The target is PTS sugar transporter subunit IIA from Clostridium.

Target sequence: MDISKLINVHTIKLELEAKDKIDVISQLADMLDKDGTLKDKDRFIQDVLDREKEYTTGVGREIAIPHGKSEGVKSTSIALARLKNSVDWKSLDDNPVKLVFLLAVKKEDECEMHLRILSKIAVNLMEDEFVERLFTAKDEEEILKIINQIN

Starting minibinder sequence: SIEERRAELIKEIKDLLKELMEKITKLLKEGKITKKEFEKFRHRIFLHAFLLENIIMVDDVKISVKELEELLARVKSIRKEIEAKE

This is the structural model for those sequences.
């Protein structure tokens, strides 16, 4: 699974202004919809929020990985935002969030596909250099270069 | 049964993650790891807890057992690193 094929500069936003978790998810979903990877944005957003109720996706160190396997997804895809202001996510380390990976998974894809994507993201998030580069990148192209090195 | 195996793996991983949180808390209190080392271990533990919960949500028992076995191996590797600080 090549994560770099799931994201592009049009689905990356630095300095995103958002008032809360729902607003972050909605804005990122809008980016995916404009990129053509969603077929029912509202259904996808609801499925992500339903998943959030089961277990927080705020994994600590100001990072969240909201996601949904949904009939509203046309193509499996990722949006990434670095937030201008931190947002509460009820994260595991009790810190607010400033970096968000939104993962949209097509319902018909193999049931382990989202697990492989989440695992690849999580493994890289364990590396200090990877995390530091994501927080300090100056533009969307630099973010994409960093993501392209996931493997 | 494969269902019993799945339940055993989930319990074992949850117990181990809890044990590791207790171990790093004690190591920090004893001054055997720095605050930065503690936060890095905690971050890795949290990421594995996150992965566990997502594996639990998978409907296919065979796939979830395979993923749980791989996750357990990774958590055991973390345990070895933490115990080297003791």
């Amino acid at each position: 699974m090549d994560i770099s094929k799931l994201i592009n500069v049009h689905t990356i936003k630095l300095e995103l202004e958002a008032k809360d978790k729902i607003d972050v998810i909605s804005q990122l979903a809008d980016m995916l919809d404009k990129d053509g990877t969603l077929k029912d944005k509202d259904r996808f957003i609801q499925d992500v929020l339903d998943r959030e109720k089961e277990y927080t996706t705020g994994v600590g160190r100001e990072i969240a990985i909201p996601h949904g396997k949904s009939e509203g997804v046309k193509s499996t895809s990722i949006a990434l935002a670095r937030l201008k202001n931190s947002v509460d996510w009820k994260s595991l380390d009790d810190n607010p969030v400033k970096l968000v990976f939104l993962l949209a998974v097509k319902k018909e894809d193999e049931c382990e596909m989202h697990l492989r994507i989440l695992s690849k993201i999580a493994v890289n998030l364990m590396e200090d250099e990877f995390v530091e580069r994501l927080f300090t990148a100056k533009d969307e192209e630099e973010i994409l270069k960093i993501i392209n090195q996931i493997n | 049964s494969i269902e019993e195996r799945r339940a055993e793996l989930i319990k074992e991983i949850k117990d181990l993650l809890k044990e590791l949180m207790e171990k790093i808390t004690k190591l920090l209190k004893e001054g055997k790891i720095t605050k930065k080392e503690f936060e890095k271990f905690r971050h890795r533990i949290f990421l594995h807890a996150f992965l566990l919960e997502n594996i639990i949500m998978v409907d296919d028992v065979k796939i979830s057992v395979k993923e749980l076995e791989e996750l357990l191996a990774r958590v055991k590797s973390i345990r070895k690193e933490i115990e080297a600080k003791e």

All structures and binding effects here are computed predictions, plausible but not measured.

## Mutant 1: E53L

E53L, in the binder's second helix, is predicted to diminish binding. The glutamate lies against Y55 in a target loop, and the leucine does the same, so the contacts do not explain the loss. The partly exposed edge of a tyrosine may simply suit a polar neighbor. The starting design remains the parent.

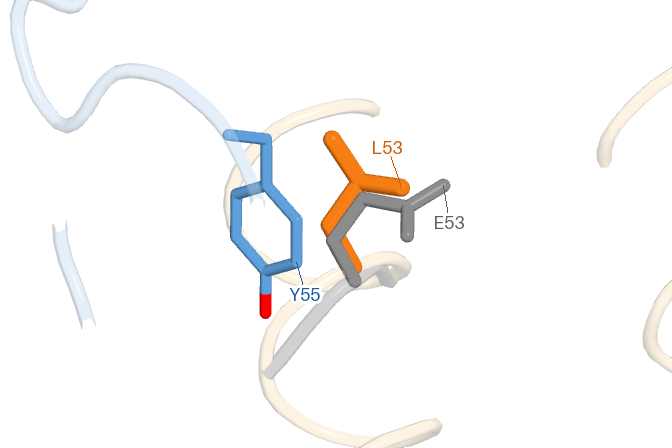
E53L beside target Y55, with the old side chain in gray, the new one in orange and target residues in blue. These views use one predicted model apiece and draw its polar contacts as dashes; the text follows the consensus of the predictions, so the two can differ.

## Mutant 2: N54E

With N54E, one position further along helix 2, the modelled interaction gets stronger. The asparagine hydrogen bonds to target R51 and H67 and touches L118. Glutamate keeps all these partners, turns the link with R51 into a salt bridge and also rests against H67. A negative charge that complements the arginine while preserving the bond to the histidine is the likely source of the gain. This mutant becomes the parent.

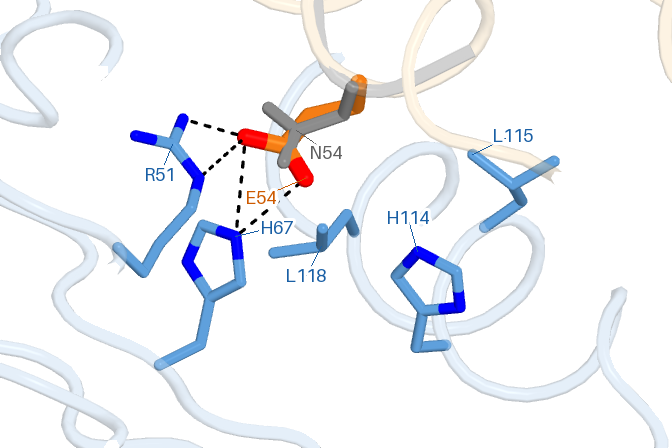
N54E among target R51, H67, H114, L115 and L118.

## Mutant 3: R42V and F46A

Together, R42V and F46A in helix 2 give a large predicted loss. In the parent, R42 only grazes target D93, while the F46 ring covers L92 and D93. In the mutant, V42 takes over those loop residues and A46 meets target V59 and L92. Binder H43 also gains contact with target V59, including a backbone hydrogen bond, and binder V58 reaches target C111.

These additions evidently do not compensate. Losing the broad aromatic surface at position 46 is a plausible cause, but it cannot be separated from the change at 42. Neither is kept.

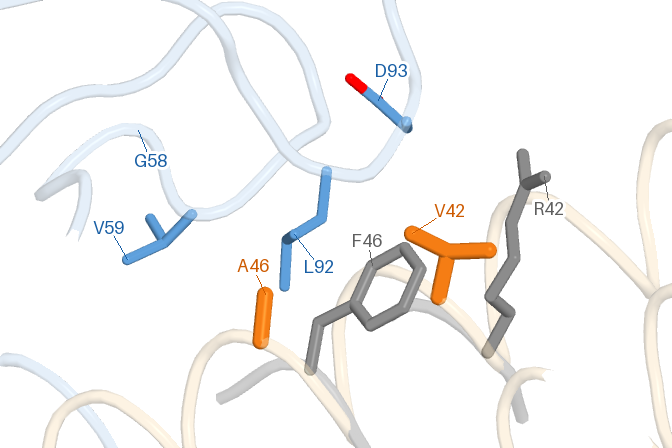
F46A and R42V with target G58, V59, L92 and D93.

## Mutant 4: E67F

E67F, in helix 3, is predicted to boost binding. The glutamate touches only L115 on the target, whereas the phenylalanine spreads across E112, L115 and R116 of the same target helix. The ring probably shields the leucine better and can lie along the nonpolar stems of the two charged residues. Removing an acid from the neighborhood of target E112 may help as well. The parent now carries N54E and E67F.

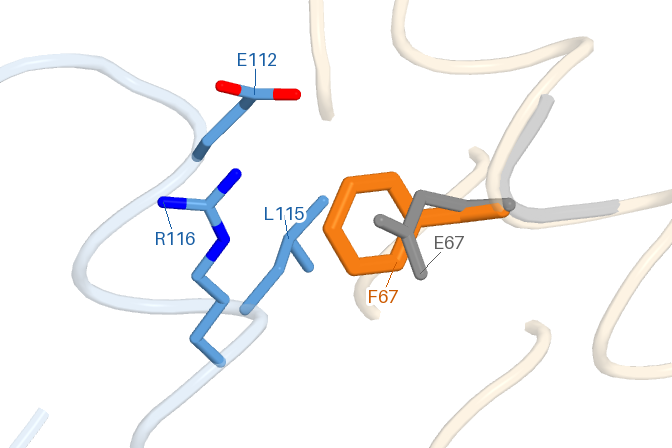
E67F next to target E112, L115 and R116.

## Mutant 5: E53G

The E53G mutant underperforms the parent in silico. Side-chain contact with target Y55 disappears, and backbone hydrogen bonds to Y55 form from binder G53 and E54. Glycine offers little surface and tends to destabilize helices, which may outweigh those bonds. Since leucine also falls short here, glutamate may be valuable for combining length, polarity and a liking for helices. E53 stays.

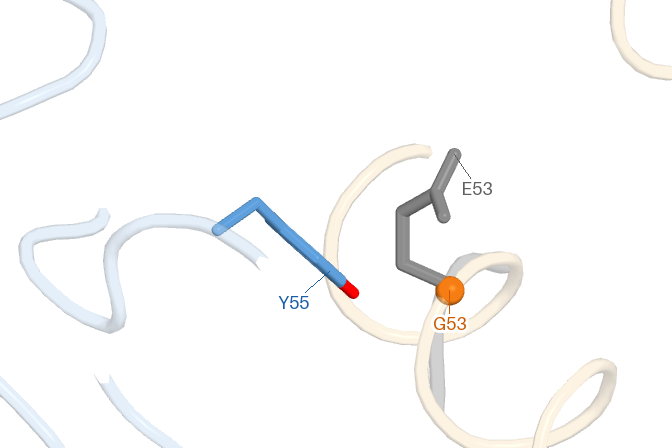
E53G near target Y55.

## Mutant 6: R42Q and L47T

Combining R42Q with L47T in helix 2 makes the modelled interaction weaker. Glutamine, like arginine, hardly reaches target D93. L47 sits in a hydrophobic patch formed by target V59, A122, L125 and M126, of which the shorter threonine retains only A122 and M126. Further along the helix, binder F50 loses target L118, and binder L51 loses L118 and S119.

Binder H43 picks up target G60 and M126, and binder E70 forms a salt bridge with target R116. Even so, the nonpolar center is less well filled. That points toward L47T, although the pair does not isolate it. The parent is unchanged.

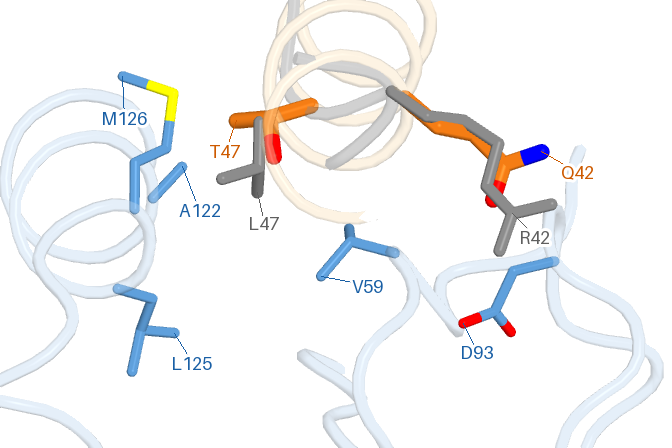
L47T and R42Q with target V59, D93, A122, L125 and M126.

## Mutant 7: D60E

D60E, in the loop between binder helices 2 and 3, ranks about level with the parent. Aspartate only brushes target C111, and the longer glutamate settles against it. A little extra contact at this edge, with the charge unchanged, appears to be worth little. The change is not carried forward.

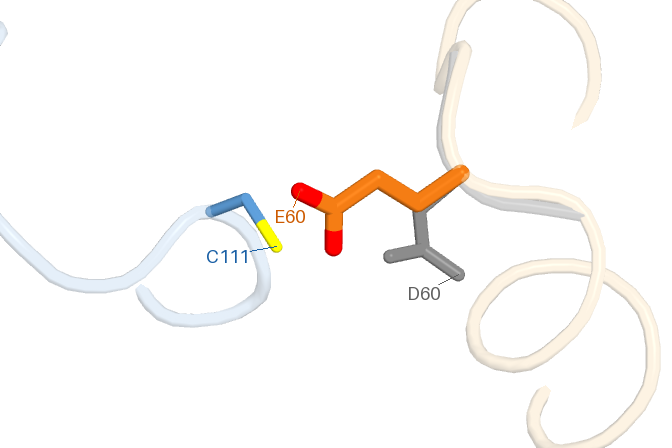
D60E beside target C111.

## Mutant 8: R42K

Predicted binding is essentially unchanged by R42K. Both side chains are positive, and both make only a glancing contact from helix 2 to target D93. The position seems not to need arginine specifically, though this swap says little about whether its charge matters. The parent keeps R42.

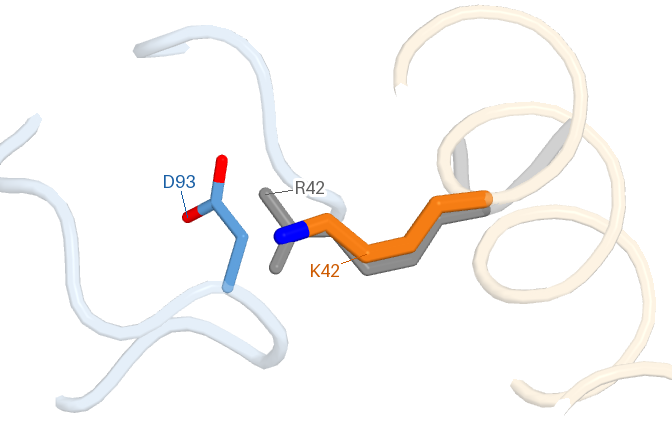
R42K near target D93.

## Mutant 9: L47E

L47E is predicted to diminish binding sharply. Of the leucine's partners on the target, V59, A122, L125 and M126, glutamate holds on to M126 alone. Binder K40 also stops nestling against target D128. A carboxylate is costly to strip of water, and this nonpolar patch probably offers nothing to repay that cost. With no second change involved, the loss traces to position 47, and leucine is retained.

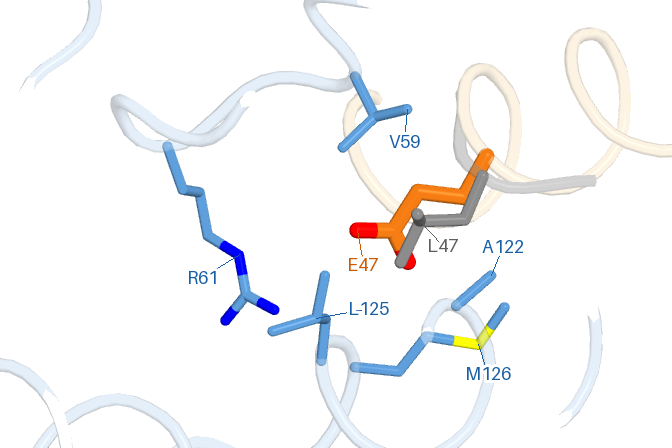
L47E among target V59, R61, A122, L125 and M126.

## Mutant 10: K40T and H48N

The pair K40T and H48N, both in helix 2, outperforms the parent in silico. K40 forms a salt bridge with target D128, and threonine replaces this with a hydrogen bond while staying in close contact. H48 leans on target M126, which the smaller asparagine scarcely reaches.

The new contacts arise at other positions. Binder R44 gains a hydrogen bond to the backbone of target M126 and a salt bridge with E127, and binder R74 meets target V123. Shorter side chains on either side of R44 may let it settle against the target, but neither change can be credited alone. Both join N54E and E67F in the parent.

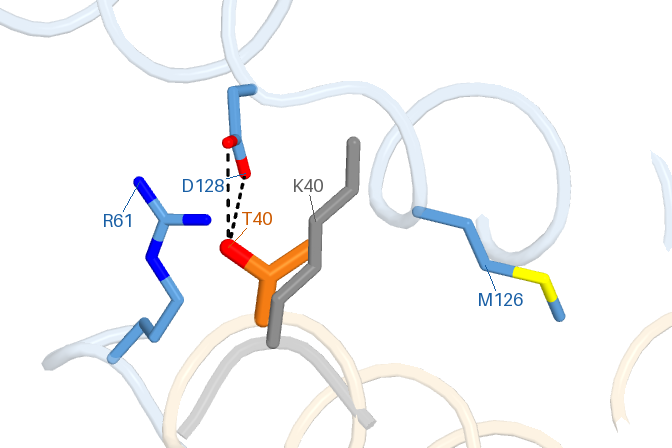
K40T with target R61, M126 and D128.

## Mutant 11: F46Y and E54L

F46Y with E54L, again in helix 2, ranks lower than the parent. Tyrosine keeps target L92 but trades D93 for V59. Leucine at binder position 54 retains only target L118, giving up the salt bridge with R51 and the hydrogen bond to H67.

The pose shifts too. Binder F50 gains target L103 and A122, and binder H43 bonds to the backbone of target V59. Meanwhile, the hydrogen bond from binder T40 to target D128 is lost, as are the polar links from binder R44 to target M126 and E127. Trading polar pairings for nonpolar contact is a likely cause, consistent with the predicted gain from N54E, but the tyrosine may contribute. Both changes are dropped.

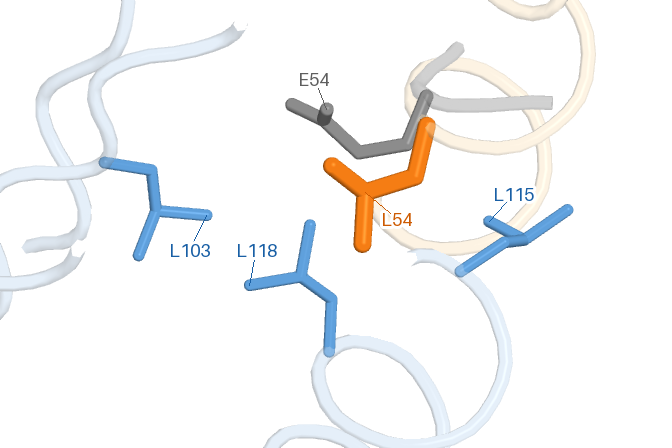
E54L with target L103, L115 and L118, the old binder laid onto the new pose.

## Mutant 12: H43N

H43N makes little difference to the modelled interaction. From helix 2, the histidine touches target G60 and R61 and hydrogen bonds to the backbone of L125. Asparagine keeps only R61, and the salt bridge between binder R44 and target E127 also lapses. The contacts would suggest a loss, so these particular links may carry little weight. H43 remains in the parent.

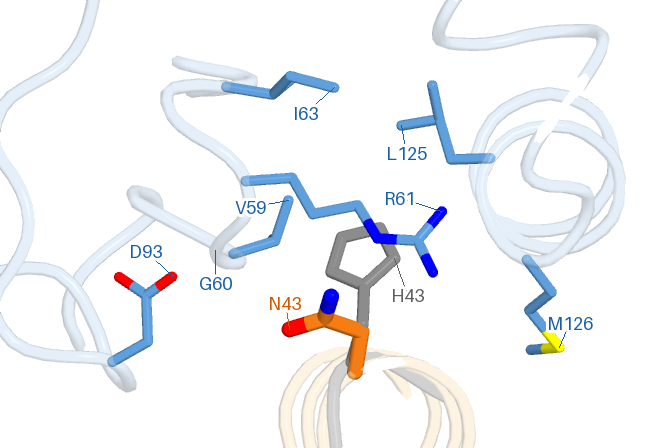
H43N among target V59, G60, R61, I63, D93, L125 and M126.

## Mutant 13: I13T

I13T, in helix 1, brings no clear predicted gain or loss. Neither residue has a lasting contact with the target, which fits the neutral result. Any cost to the stability of the binder's own fold is a separate question. The parent keeps isoleucine.

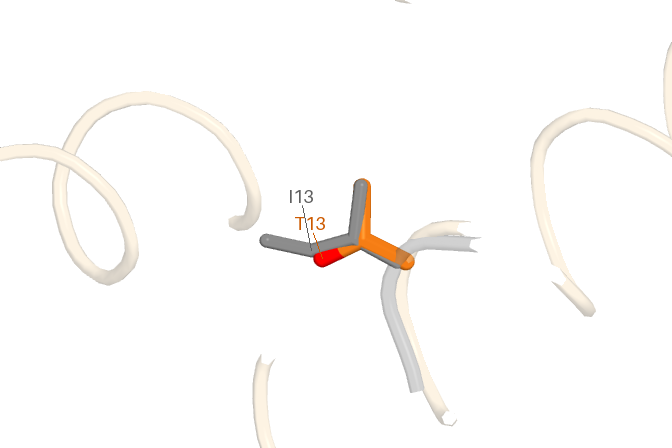
I13T, with no target residue close enough to be drawn.

## Mutant 14: L47Y

With L47Y, the modelled interaction gets much weaker. Tyrosine touches the same target residues as leucine, V59, A122, L125 and M126, and adds a hydrogen bond to the backbone of G60. Around it, however, binder H43 loses its bond to the backbone of target L125, and binder R44 loses its polar links to target M126 and E127.

The larger ring may crowd the site and displace its neighbors. Taken with the glutamate and threonine mutants, this suggests that the patch needs both the size and the nonpolar character of leucine. L47 stays.

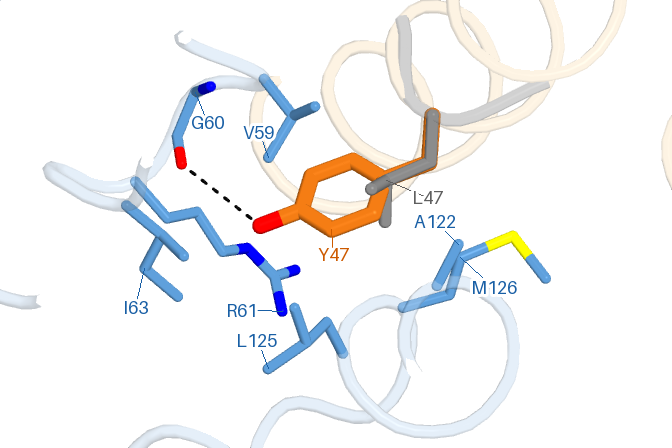
L47Y among target V59, G60, R61, I63, A122, L125 and M126.

## Mutant 15: I45L

The I45L mutant performs much like the parent in silico. Although position 45 is on helix 2, neither isomer engages the target consistently. The salt bridge from binder R44 to target E127 disappears again without a clear penalty, another sign that it is dispensable. The change is not adopted.

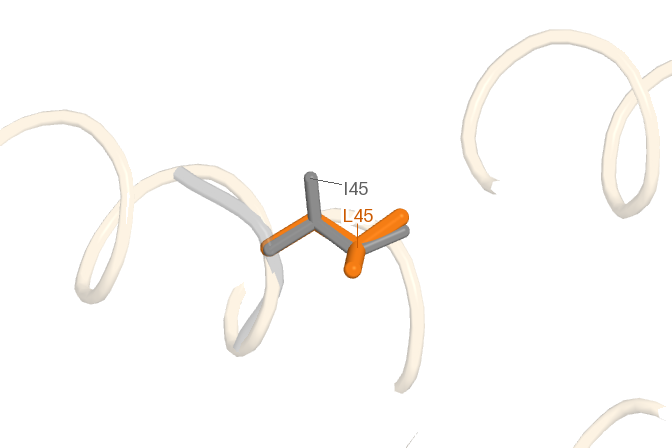
I45L, with no target residue near enough to appear.

## Mutant 16: H43N and R79Q

Pairing H43N with R79Q leaves predicted binding about where it is. As before, N43 retains target R61 while giving up G60 and the backbone bond to L125. Position 79, late in helix 3, stays clear of the target as either arginine or glutamine. The result matches H43N alone, so removing this charge appears to matter little. The parent stands.

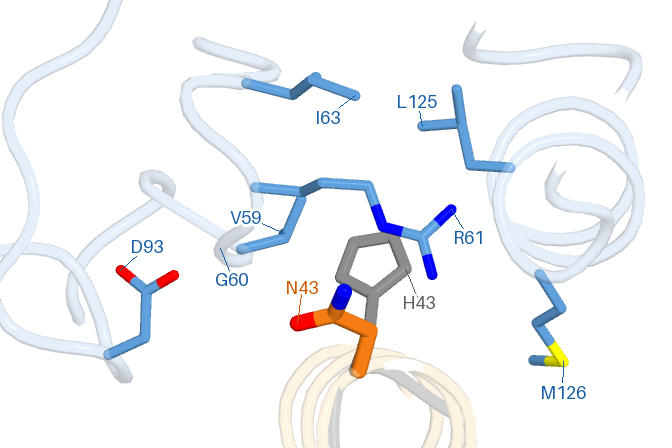
H43N with target V59, G60, R61, I63, D93, L125 and M126.

## Mutant 17: E39N and H43N

E39N together with H43N ranks neither clearly higher nor lower. Position 39 in helix 2 makes no sustained target contact before or after, and N43 again touches only target R61. Losing the acid seems to have little effect, and position 43 once more tolerates the smaller polar residue. Neither change is kept.

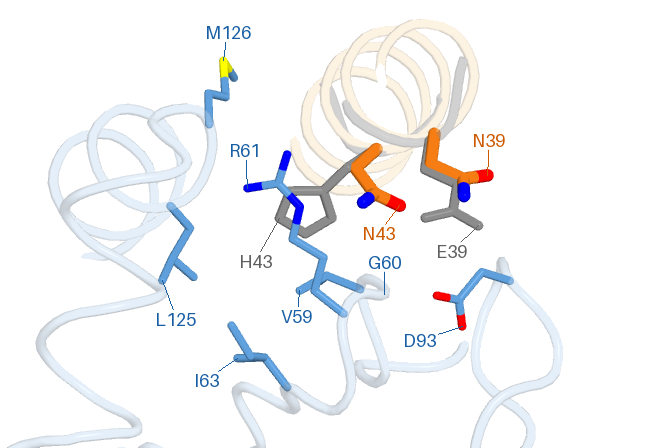
H43N and E39N with target V59, G60, R61, I63, D93, L125 and M126.

## Mutant 18: I63V

I63V, in helix 3, is roughly neutral for predicted binding. Valine is shorter by a carbon but still lies against target C111 and E112. Either branched side chain seems sufficient to cover this edge, and the parent keeps I63.

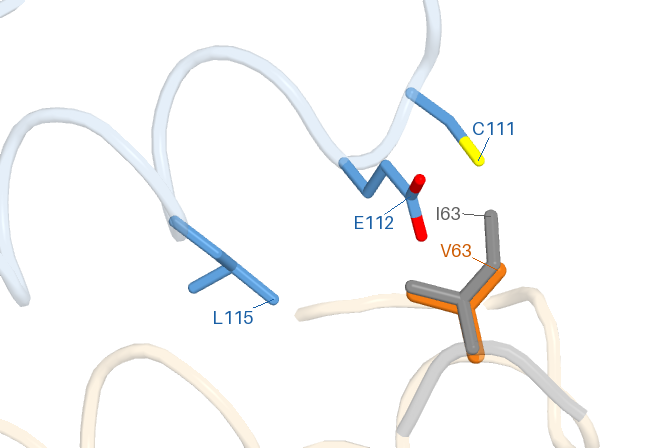
I63V beside target C111, E112 and L115.

## The final design

The best design is mutant 10, carrying K40T, H48N, N54E and E67F. It ranks far higher than the starting design, and its interface is predicted with confidence.

Final sequence: SIEERRAELIKEIKDLLKELMEKITKLLKEGKITKKEFETFRHRIFLNAFLLEEIIMVDDVKISVKFLEELLARVKSIRKEIEAKE

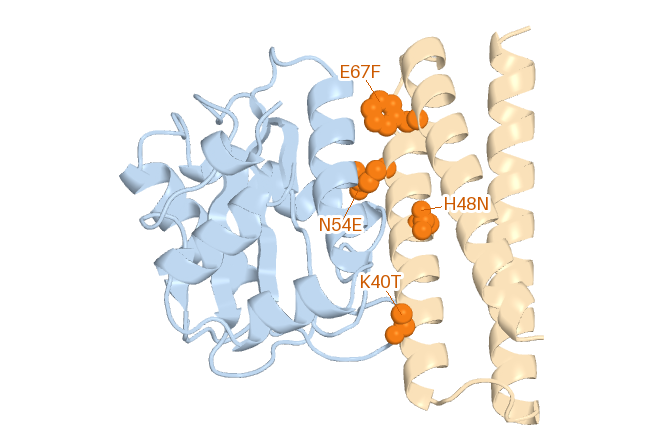
The final complex, with the target in pale blue, the binder in pale orange and the side chains that differ from the start as orange spheres.

## What the predictions favor

The predictions favor a hydrophobic face on binder helix 2. Position 47 calls for leucine against target V59, A122, L125 and M126, with both glutamate and tyrosine bringing large predicted losses. Binder F50, L51 and I55 extend this face over target I65, L118 and L115, though they are never changed here. Binder F46 covers target L92 and D93 and looks worth keeping, on evidence from paired changes only. On helix 3, phenylalanine is preferred to glutamate at position 67, across target E112, L115 and R116.

Around this core, the target favors matched polar groups: glutamate at binder position 54 for target R51 and H67, and glutamate at 53 beside target Y55. Binder T40 and N48 are favored as a pair, with T40 bonding to target D128 and R44 to the backbone of target M126. In the final model, binder K36, K66 and E70 add salt bridges to target E132, E112 and R116, respectively, although K66 also lies near the like charge of R116.

Binder positions 42, 43, 60 and 63 tolerate modest substitutions, and the changes away from the interface bring no predicted gain. The things to avoid are charge or extra bulk at 47, leucine or glycine at 53, and probably the loss of the ring at 46 or the acid at 54. New contacts alone are a poor guide, since several mutants gain them and still rank lower.